The target was UPF0738 protein D0469_13030 from Bacillaceae.

Target sequence: MKQKVTIAKAEWRGSELALVPGNETDLSVLKPKGQLLVDSDGLSFIYITEDDEDYIYISLPEAIWPELNVALRENSSVVAVSGGTQLELIGIHSELEYLIENIKGNGNYGEELVKRVEEIFFAESEF

Starting minibinder sequence: PPPPPKPIAEKLERMLREAFERGDEPELIDAILEARIIAKENGLSIFIDIKDGEFRFLFSPRPPQ

Here is the predicted structure of the unmutated complex.
Amino acid sequence: MKQKVTIAKAEWRGSELALVPGNETDLSVLKPKGQLLVDSDGLSFIYITEDDEDYIYISLPEAIWPELNVALRENSSVVAVSGGTQLELIGIHSELEYLIENIKGNGNYGEELVKRVEEIFFAESEF
Amino acid sequence: PPPPPKPIAEKLERMLREAFERGDEPELIDAILEARIIAKENGLSIFIDIKDGEFRFLFSPRPPQ
């Protein structure tokens, strides 16, 4: 079983958000599944991919959530990039929008996760 | 008082709990992904979470906003 690919940083490539794993990863063998799960202890979202027969998790930790929020609001493509390979995270906008709305004010996710989601994706009403 | 749970939410929770108890991770992941789709289509609030390398589940109607 392949385990988890943790994103270490997010960088803009023009209008495209590039997510860079902490360890070099061959992304060309992965097929995106277009779904996100929550890792409440890790304060992260998990984007599901698969290779030939196993699910491979791409972890999107809270450190990169501010950039994910910008990509969501501007409808920017989100692409994982590593070692000359890349993988577009198809479906991530609709999945992220669903998850942050589901988490907002929802104590089932735990106080810390809810607080971080609200702070980053639902910034104080400055308008 | 909290709103009553939807019957589909209870069915999904039972299905996922049974898959979890069988301990077959590919089967559980398949069930989780399907449950997320069904919940989304039915306006359900579904908590599906990874904790300490294990999945946790709770299904409920959407909380009031």
């Amino acid at each position: 079983m392949k385990q988890k690919v943790t994103i270490a940083k997010a960088e803009w490539r023009g209008s495209e958000l590039a997510l860079v794993p902490g360890n070099e990863t061959d992304l060309s063998v992965l097929k995106p599944k277009g779904q996100l799960l929550v890792d409440s202890d890790g304060l992260s979202f998990i984007y599901i991919t698969e290779d030939d027969e196993d699910y491979i998790y791409i972890s999107l930790p809270e450190a990169i959530w501010p950039e994910l929020n910008v990509a969501l609001r501007e409808n920017s493509s989100v692409v994982a990039v590593s070692g000359g390979t890349q993988l577009e995270l198809i479906g991530i906008h609709s999945e992220l929008e669903y998850l942050i709305e589901n988490i907002k004010g929802n104590g089932n996710y735990g106080e810390e996760l809810v607080k971080r989601v609200e702070e980053i994706f639902f910034a104080e009403s400055e308008f | 008082p909290p709103p009553p749970p939807k019957p589909i939410a209870e069915k999904l929770e039972r299905m996922l709990r049974e898959a979890f108890e069988r301990g077959d991770e590919p089967e559980l992941i398949d069930a989780i992904l399907e449950a997320r789709i069904i919940a989304k289509e039915n306006g359900l609030s579904i908590f599906i979470d990874i904790k300490d390398g294990e999945f946790r589940f709770l299904f409920s109607p959407r909380p009031p906003q």

All structures and binding effects described here were computed by a model, and experiments might show otherwise.

The first trial applied p.Leu33Phe/p.Leu58Lys to the binder's second helix and second strand. Neither leucine had assignable contacts, because the starting design could not be placed reliably on the target. Predicted affinity rose, and this variant became the parent sequence, the basis for further swaps. Phe33 lay against target Gln35 and Leu37, while Lys58 only grazed target Asn108. The larger ring may have helped to seat the helix, although the effects of the two swaps were not separated.

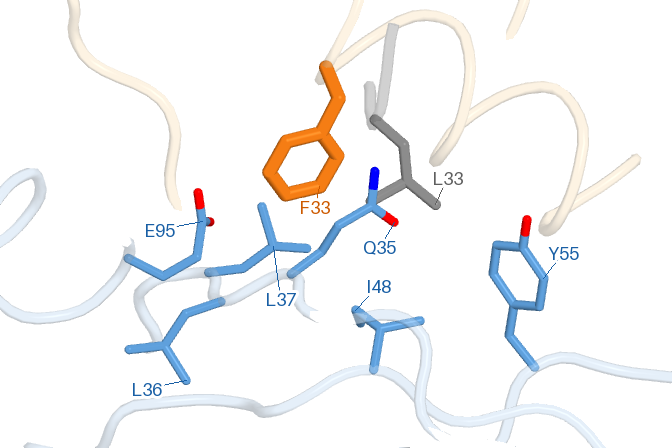
Binder swap p.Leu33Phe near target Gln35, Leu36 and Leu37, with the old side chain in gray, the new one in orange and target residues in blue. Dashes in these pictures mark polar contacts in a single prediction; the text goes by what most predictions agree on, which may be fewer bonds.

In trial 2, p.Ile29Gln replaced a residue of the second helix that rested on target Ile48 and Tyr55. Predicted affinity fell sharply, and the parent sequence was retained. The variant had no dependable binding mode, probably because a polar amide was a poor match for this nonpolar patch.

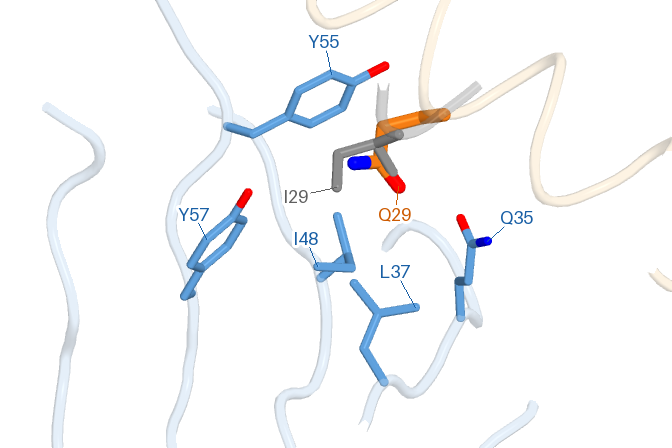
Binder swap p.Ile29Gln with target Leu37, Ile48, Tyr55 and Tyr57.

Trial 3 tested p.Asp30Val/p.Asp49His. Binder Asp30, in the second helix, brushed target Tyr55, while Asp49, in the first strand, sat against target Ser40 and hydrogen-bonded to its side chain and backbone. The pair was rejected after a large fall in predicted affinity. The complex could no longer be modelled with confidence. Loss of the Ser40 bonds was a plausible cause, but the valine may also have contributed.

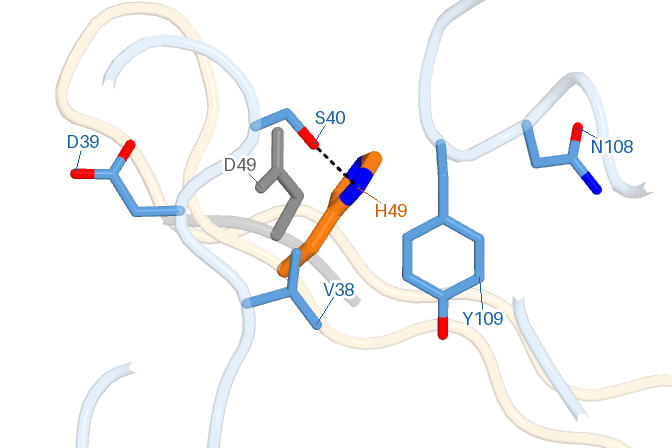
Binder swap p.Asp49His with target Val38, Asp39, Ser40 and Tyr109.

Trial 4 altered the first strand with p.Ile48Tyr/p.Ile50Leu. The backbone of binder Ile48 had bonded to target Tyr109, and Ile50 had touched target Leu37 and Ile46 while sharing a backbone hydrogen bond with Val38. Predicted affinity was essentially unchanged, so neither swap was kept. Tyr48 reached target Leu37 and Leu99, and Leu50 preserved the Val38 bond while meeting target Tyr57. This face of the strand apparently tolerated other bulky, largely nonpolar side chains.

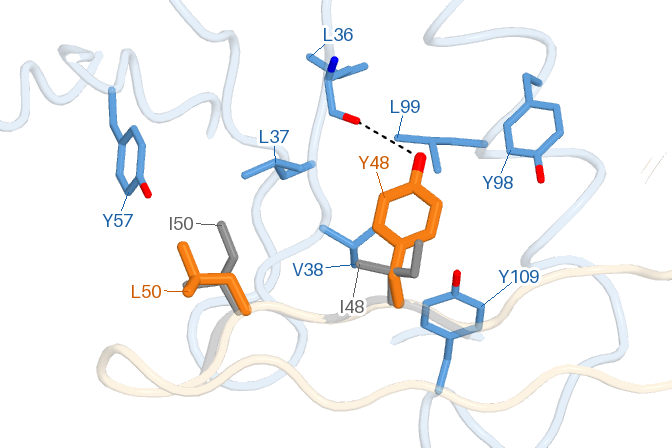
Binder swaps p.Ile48Tyr/p.Ile50Leu with target Leu37, Val38, Tyr57 and Leu99.

In trial 5, p.Ile46Lys changed a first-strand residue whose backbone hydrogen-bonded to target Asn102. Predicted affinity fell and the swap was dropped. No reliable placement emerged to explain the result, though a positive charge may have been poorly accommodated near target Tyr98 and Leu99.

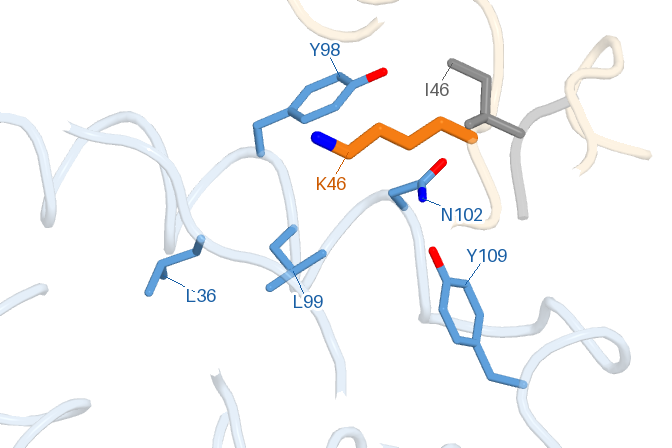
Binder swap p.Ile46Lys with target Tyr98, Leu99 and Asn102.

Trial 6 introduced p.Ile48Glu at the strand position whose backbone bonded to target Tyr109. The parent sequence stood, as predicted affinity fell. The binder's position became uncertain, possibly because a carboxylate was costly to bury beside the target's leucines.

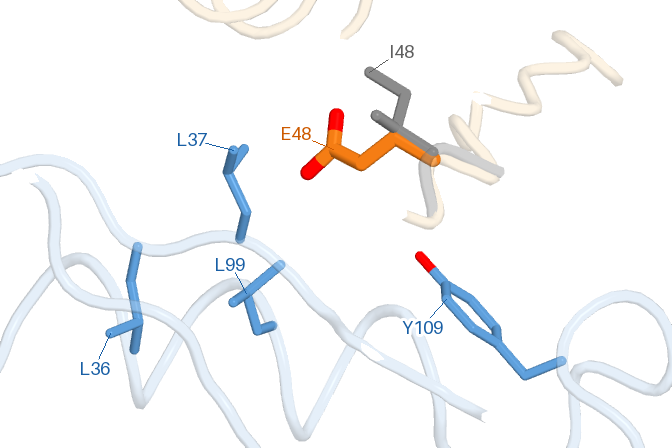
Binder swap p.Ile48Glu with target Leu36, Leu37, Leu99 and Tyr109.

Trial 7 made two helix swaps, p.Ile29Met/p.Phe33Arg. Ile29 had contacted target Ile48 and Tyr55, and Phe33 had covered target Gln35 and Leu37. Predicted affinity fell, and both were discarded. Met29 kept the old contacts and added target Leu37 and a backbone bond to Gln35, to which Arg33 also bonded. However, binder Glu25 no longer lay against target Tyr57, and binder Ile48 lost its bond to target Tyr109. The new polar contacts may not have repaid these losses and the removal of the ring.

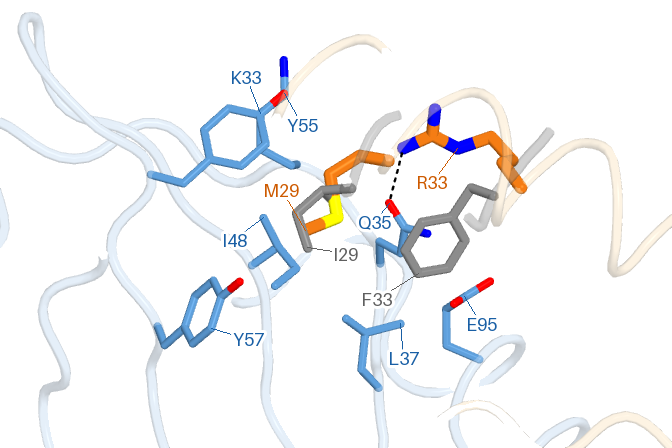
Binder swaps p.Ile29Met/p.Phe33Arg with target Gln35, Leu37, Ile48 and Tyr55.

In trial 8, p.Ile46Gln revisited the strand residue with the backbone bond to target Asn102. Predicted affinity stayed about level, and the swap was not adopted. Gln46 lay against and hydrogen-bonded to target Tyr98, and its backbone bonded to target Asn102 and Asn106. Binder Arg36 gained a bond to the backbone of target Leu36, and binder Lys40 met Tyr98. A neutral amide thus seemed more acceptable here than lysine, but the extra contacts brought no evident benefit.

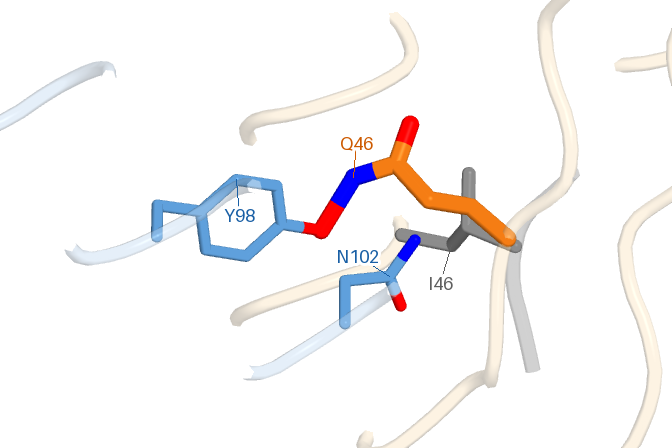
Binder swap p.Ile46Gln with target Tyr98 and Asn102.

Trial 9, p.Glu25Gly, removed a side chain early in the second helix that leaned on target Tyr57 and hydrogen-bonded to it. A fall in predicted affinity left the parent sequence in place. The model found no convincing arrangement for the variant. Glycine could not supply the side-chain contacts, and its flexibility may also have loosened the helix.

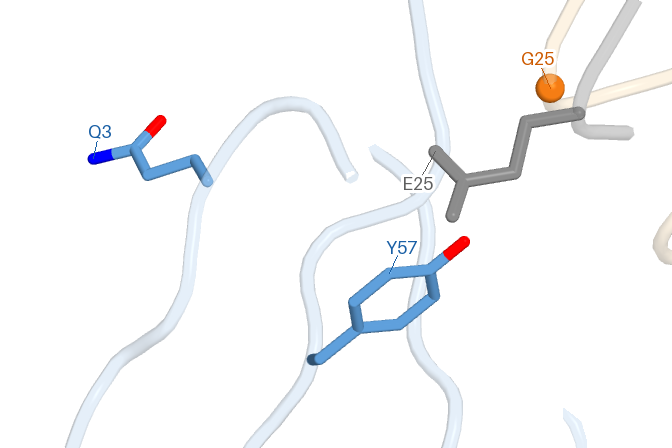
Binder swap p.Glu25Gly with target Gln3 and Tyr57.

Trial 10 changed both strands with p.Ile46Leu/p.Lys58Thr. Binder Ile46 had bonded through its backbone to target Asn102, and Lys58 had lightly touched target Asn108. Predicted affinity fell, and the pair was set aside. The binder shifted, leaving Leu46 without a stable partner and Thr58 just within reach of target Asn102, Asn106 and Tyr109. The helix gained contacts with target Gln35, Tyr55 and Tyr57, but binder Pro26, Phe33 and Arg36 came away from target Tyr55, Leu37 and Tyr98, respectively. This rearrangement probably gave a poorer fit, though it could not be traced to either swap.

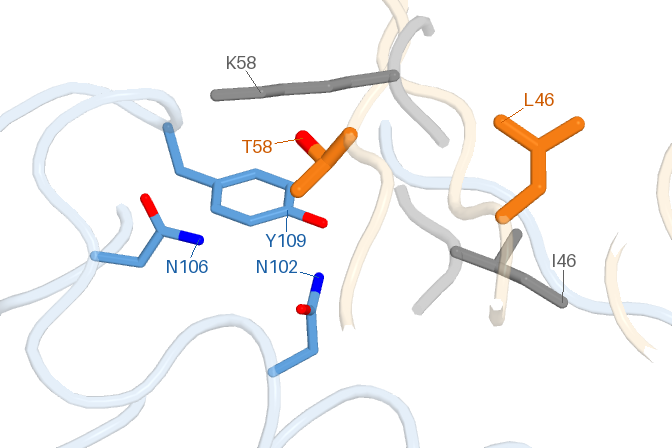
Binder swaps p.Ile46Leu/p.Lys58Thr with target Asn102, Asn106 and Tyr109, the old binder overlaid on the new pose.

In trial 11, p.Pro26Asn replaced a proline near the start of the second helix that rested on target Tyr55. Predicted affinity rose sharply, and the variant became the parent sequence. Asn26 kept the Tyr55 contact and hydrogen-bonded to target Lys2. Binder Ile29, Phe33 and Lys40 gained packing against target Tyr57, Leu36 and Tyr98, respectively, while binder Glu25 lost its packing on Tyr57. The amide likely suited this polar edge of the site, and removing proline may have let the helix settle more closely.

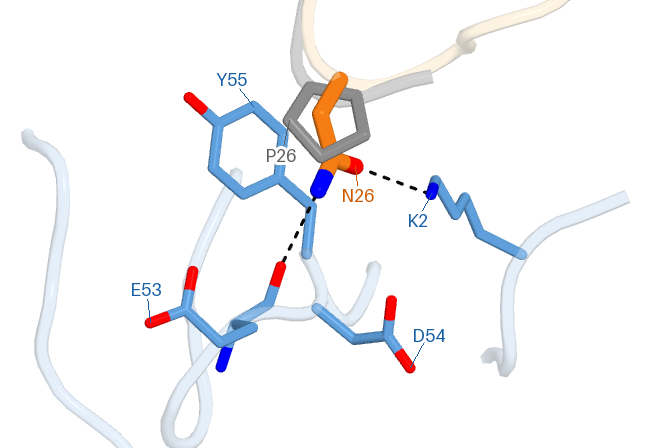
Binder swap p.Pro26Asn with target Lys2, Glu53, Asp54 and Tyr55.

Trial 12 reversed a charge with p.Asp49Arg. The aspartate had bonded to the side chain and backbone of target Ser40 and nestled against Ser40 and Tyr109. Predicted affinity fell steeply, and the swap was rejected. Arg49 still touched Ser40 but bonded instead to the Tyr109 backbone. Despite some gains elsewhere, binder Lys40, Ile48 and Ile50 lost their respective interactions with target Tyr98, Tyr109 and Leu37. The short carboxylate appeared to hold the strand in a way that the long cation could not.

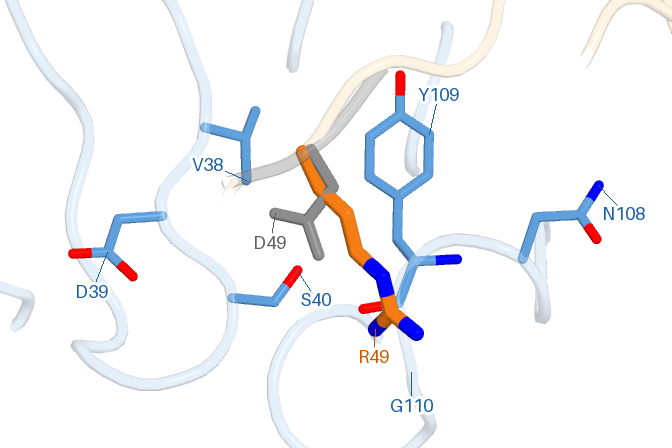
Binder swap p.Asp49Arg with target Asp39, Ser40 and Tyr109.

Trial 13 combined neighboring swaps, p.Ile48Val/p.Asp49Arg, at residues that had hydrogen-bonded to target Tyr109 and Ser40, respectively. The fall in predicted affinity was large, and the parent sequence was retained. Val48 made only glancing contact with target Val38 and Tyr109, while Arg49 lay on both and bonded to the backbones of target Asn108 and Tyr109. The Ser40 bonds were again absent. Given trial 12, arginine alone could have accounted for much of the decline.

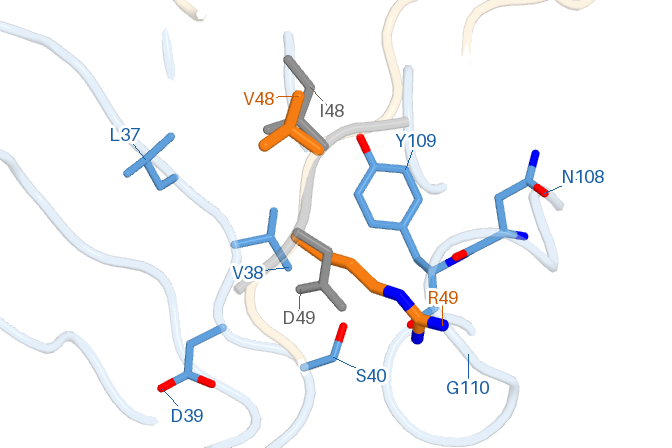
Binder swaps p.Ile48Val/p.Asp49Arg with target Val38, Ser40, Asn108 and Tyr109.

In trial 14, p.Ser60Glu changed a second-strand residue that had no persistent contact with the target. Predicted affinity fell, so serine was kept. Glu60 skimmed target Asn108, and binder Arg36 gained a bond to the backbone of target Leu36. These contacts did not explain the result.

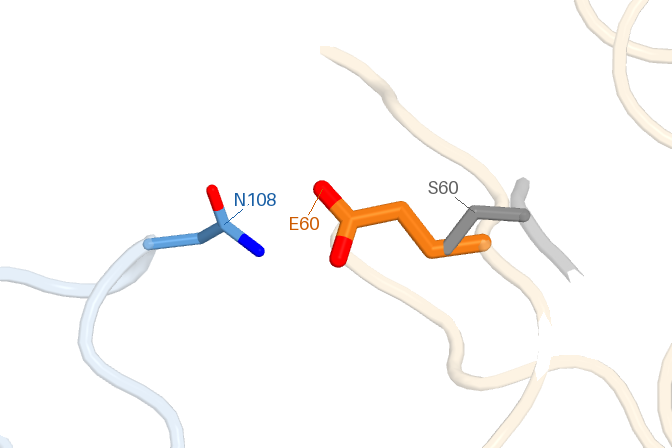
Binder swap p.Ser60Glu with target Asn108.

Trial 15 lengthened a loop side chain with p.Asp52Glu. Asp52 had formed a backbone hydrogen bond to target Asp41, with their negative charges close together. There was no appreciable change in predicted affinity, and the swap was not carried forward. Glu52 lay against target Met1 instead, and binder Phe33 lost contact with target Leu36. Any relief of charge repulsion may have been offset by the lost interactions.

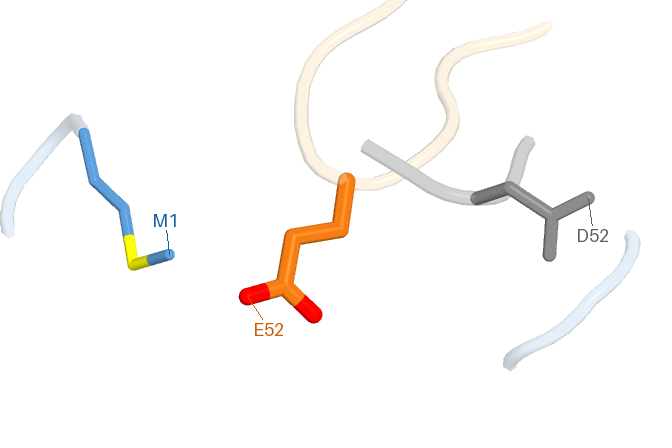
Binder swap p.Asp52Glu with target Met1, the old binder overlaid on the new pose.

Trial 16 tested p.Ile48Val alone, shortening the strand residue whose backbone bonded to target Tyr109. Predicted affinity fell and isoleucine stayed. Val48 was only marginally in contact with target Leu37, Val38 and Tyr109, and binder Lys40 came off target Tyr98. Together with the tyrosine and glutamate variants, this suggested that the position needed an uncharged side chain larger than valine.

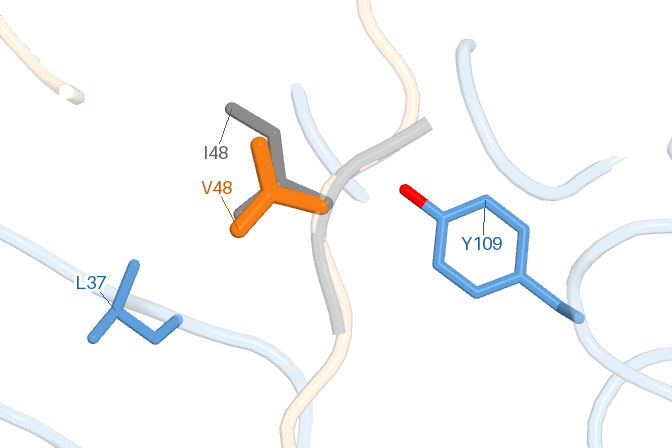
Binder swap p.Ile48Val with target Leu37 and Tyr109.

In trial 17, p.Phe57Trp enlarged a second-strand aromatic residue that did not consistently touch the target. Predicted affinity rose, and the swap entered the parent sequence. Trp57 likewise had no lasting target contact, but nearby binder Phe55 now met target Leu37. The benefit may have been indirect, through packing within the binder. The Phe55 contact was not sufficient by itself, since it had also appeared in trials 12 and 13.

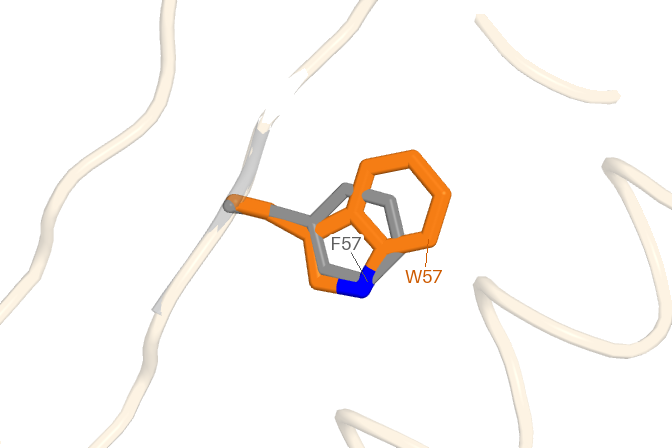
Binder swap p.Phe57Trp, with no target residue near enough to be drawn.

Trial 18 applied p.Asp49Arg to the updated parent sequence, in which Asp49 still bonded to target Ser40 and touched Tyr109. Predicted affinity fell, and aspartate was retained. Arg49 lay on target Val38 and Tyr109 and bonded to Ser40 and the backbones of Asn108 and Tyr109, while binder Gly53 gained a backbone bond to target Asp41. However, the bond to the Ser40 backbone disappeared, as did the packing of binder Phe33, Lys40 and Ile50 on target Leu36, Tyr98 and Leu37, respectively. Arginine again seemed to find partners at the expense of the surrounding fit.

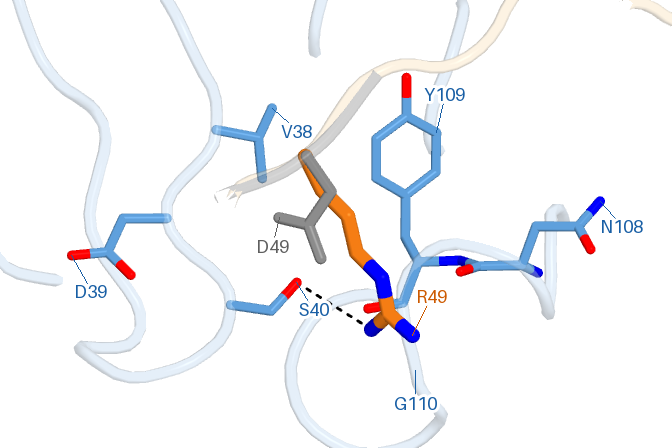
Binder swap p.Asp49Arg with target Val38, Ser40, Asn108 and Tyr109.

Trial 19 introduced p.Arg36Asn/p.Ile46His. Arg36, in the second helix, had formed a salt bridge with target Glu95 and rested on Tyr98, and the backbone of binder Ile46 had bonded to target Asn102. Predicted affinity fell by a wide margin, and neither swap was kept. Asn36 bonded to target Gln35, while His46 kept the Asn102 bond and both touched and bonded to Tyr98. Binder Lys40 took over the salt bridge, binder Phe33 moved from target Leu36 and Leu37 to target Ile48 and Tyr55, and binder Asp30 lost its packing on Tyr55. Removing arginine may have unseated the helix, but neither swap was tested alone.

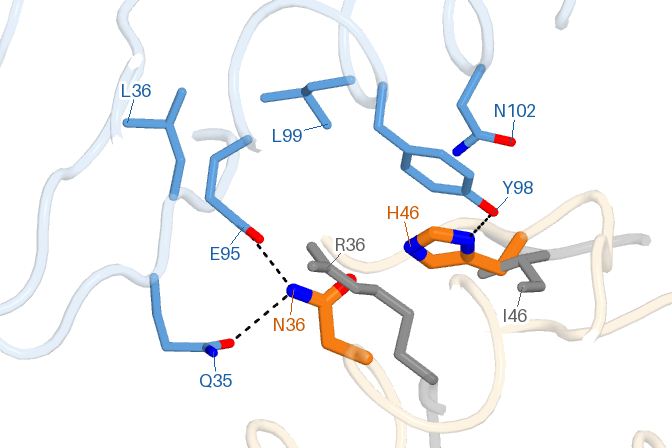
Binder swaps p.Arg36Asn/p.Ile46His with target Gln35, Glu95, Tyr98 and Asn102.

The best design was that of trial 17, which carried p.Pro26Asn/p.Leu33Phe/p.Phe57Trp/p.Leu58Lys. Its predicted affinity was far above that of the starting design, and its interface was modelled with confidence.

Final sequence: PPPPPKPIAEKLERMLREAFERGDENELIDAIFEARIIAKENGLSIFIDIKDGEFRWKFSPRPPQ

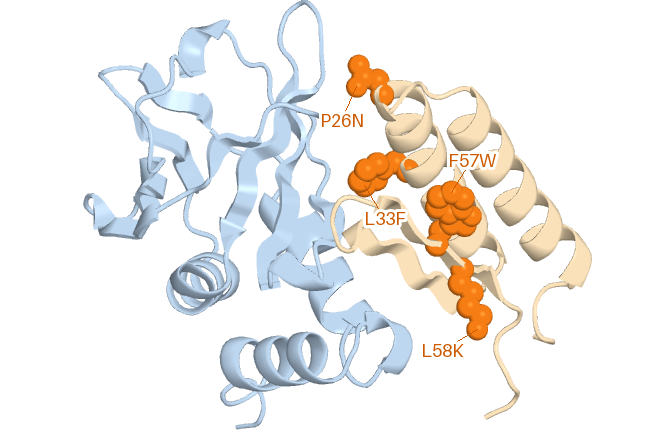
The whole final complex, with the target in pale blue, the binder in pale orange and side chains that differ from the start as orange spheres.

Overall, the predictions favored a binder that engaged this target through its second helix and first strand. On the helix, they favored polar Glu25 and Asn26 toward target Lys2, Asp54 and Tyr57, nonpolar Ile29 on target Tyr55 and Tyr57, aromatic Phe33 over target Gln35 to Leu37, and Arg36 at target Glu95 and Tyr98. The evidence for positions 33 and 36 came only from paired swaps. On the strand, they favored a neutral residue at 46, bulky and largely nonpolar residues at 48 and 50, and aspartate at 49 to bond with target Ser40, alongside backbone hydrogen bonds to target Val38, Ser40, Asn102 and Tyr109. Tryptophan was preferred to phenylalanine at binder position 57, outside the contact surface. Single swaps argued against glycine at binder position 25, glutamine at 29, lysine at 46, glutamate or valine at 48, arginine at 49 and glutamate at 60. New hydrogen bonds generally did not raise predicted affinity when they displaced packing around target Leu37 and Tyr98.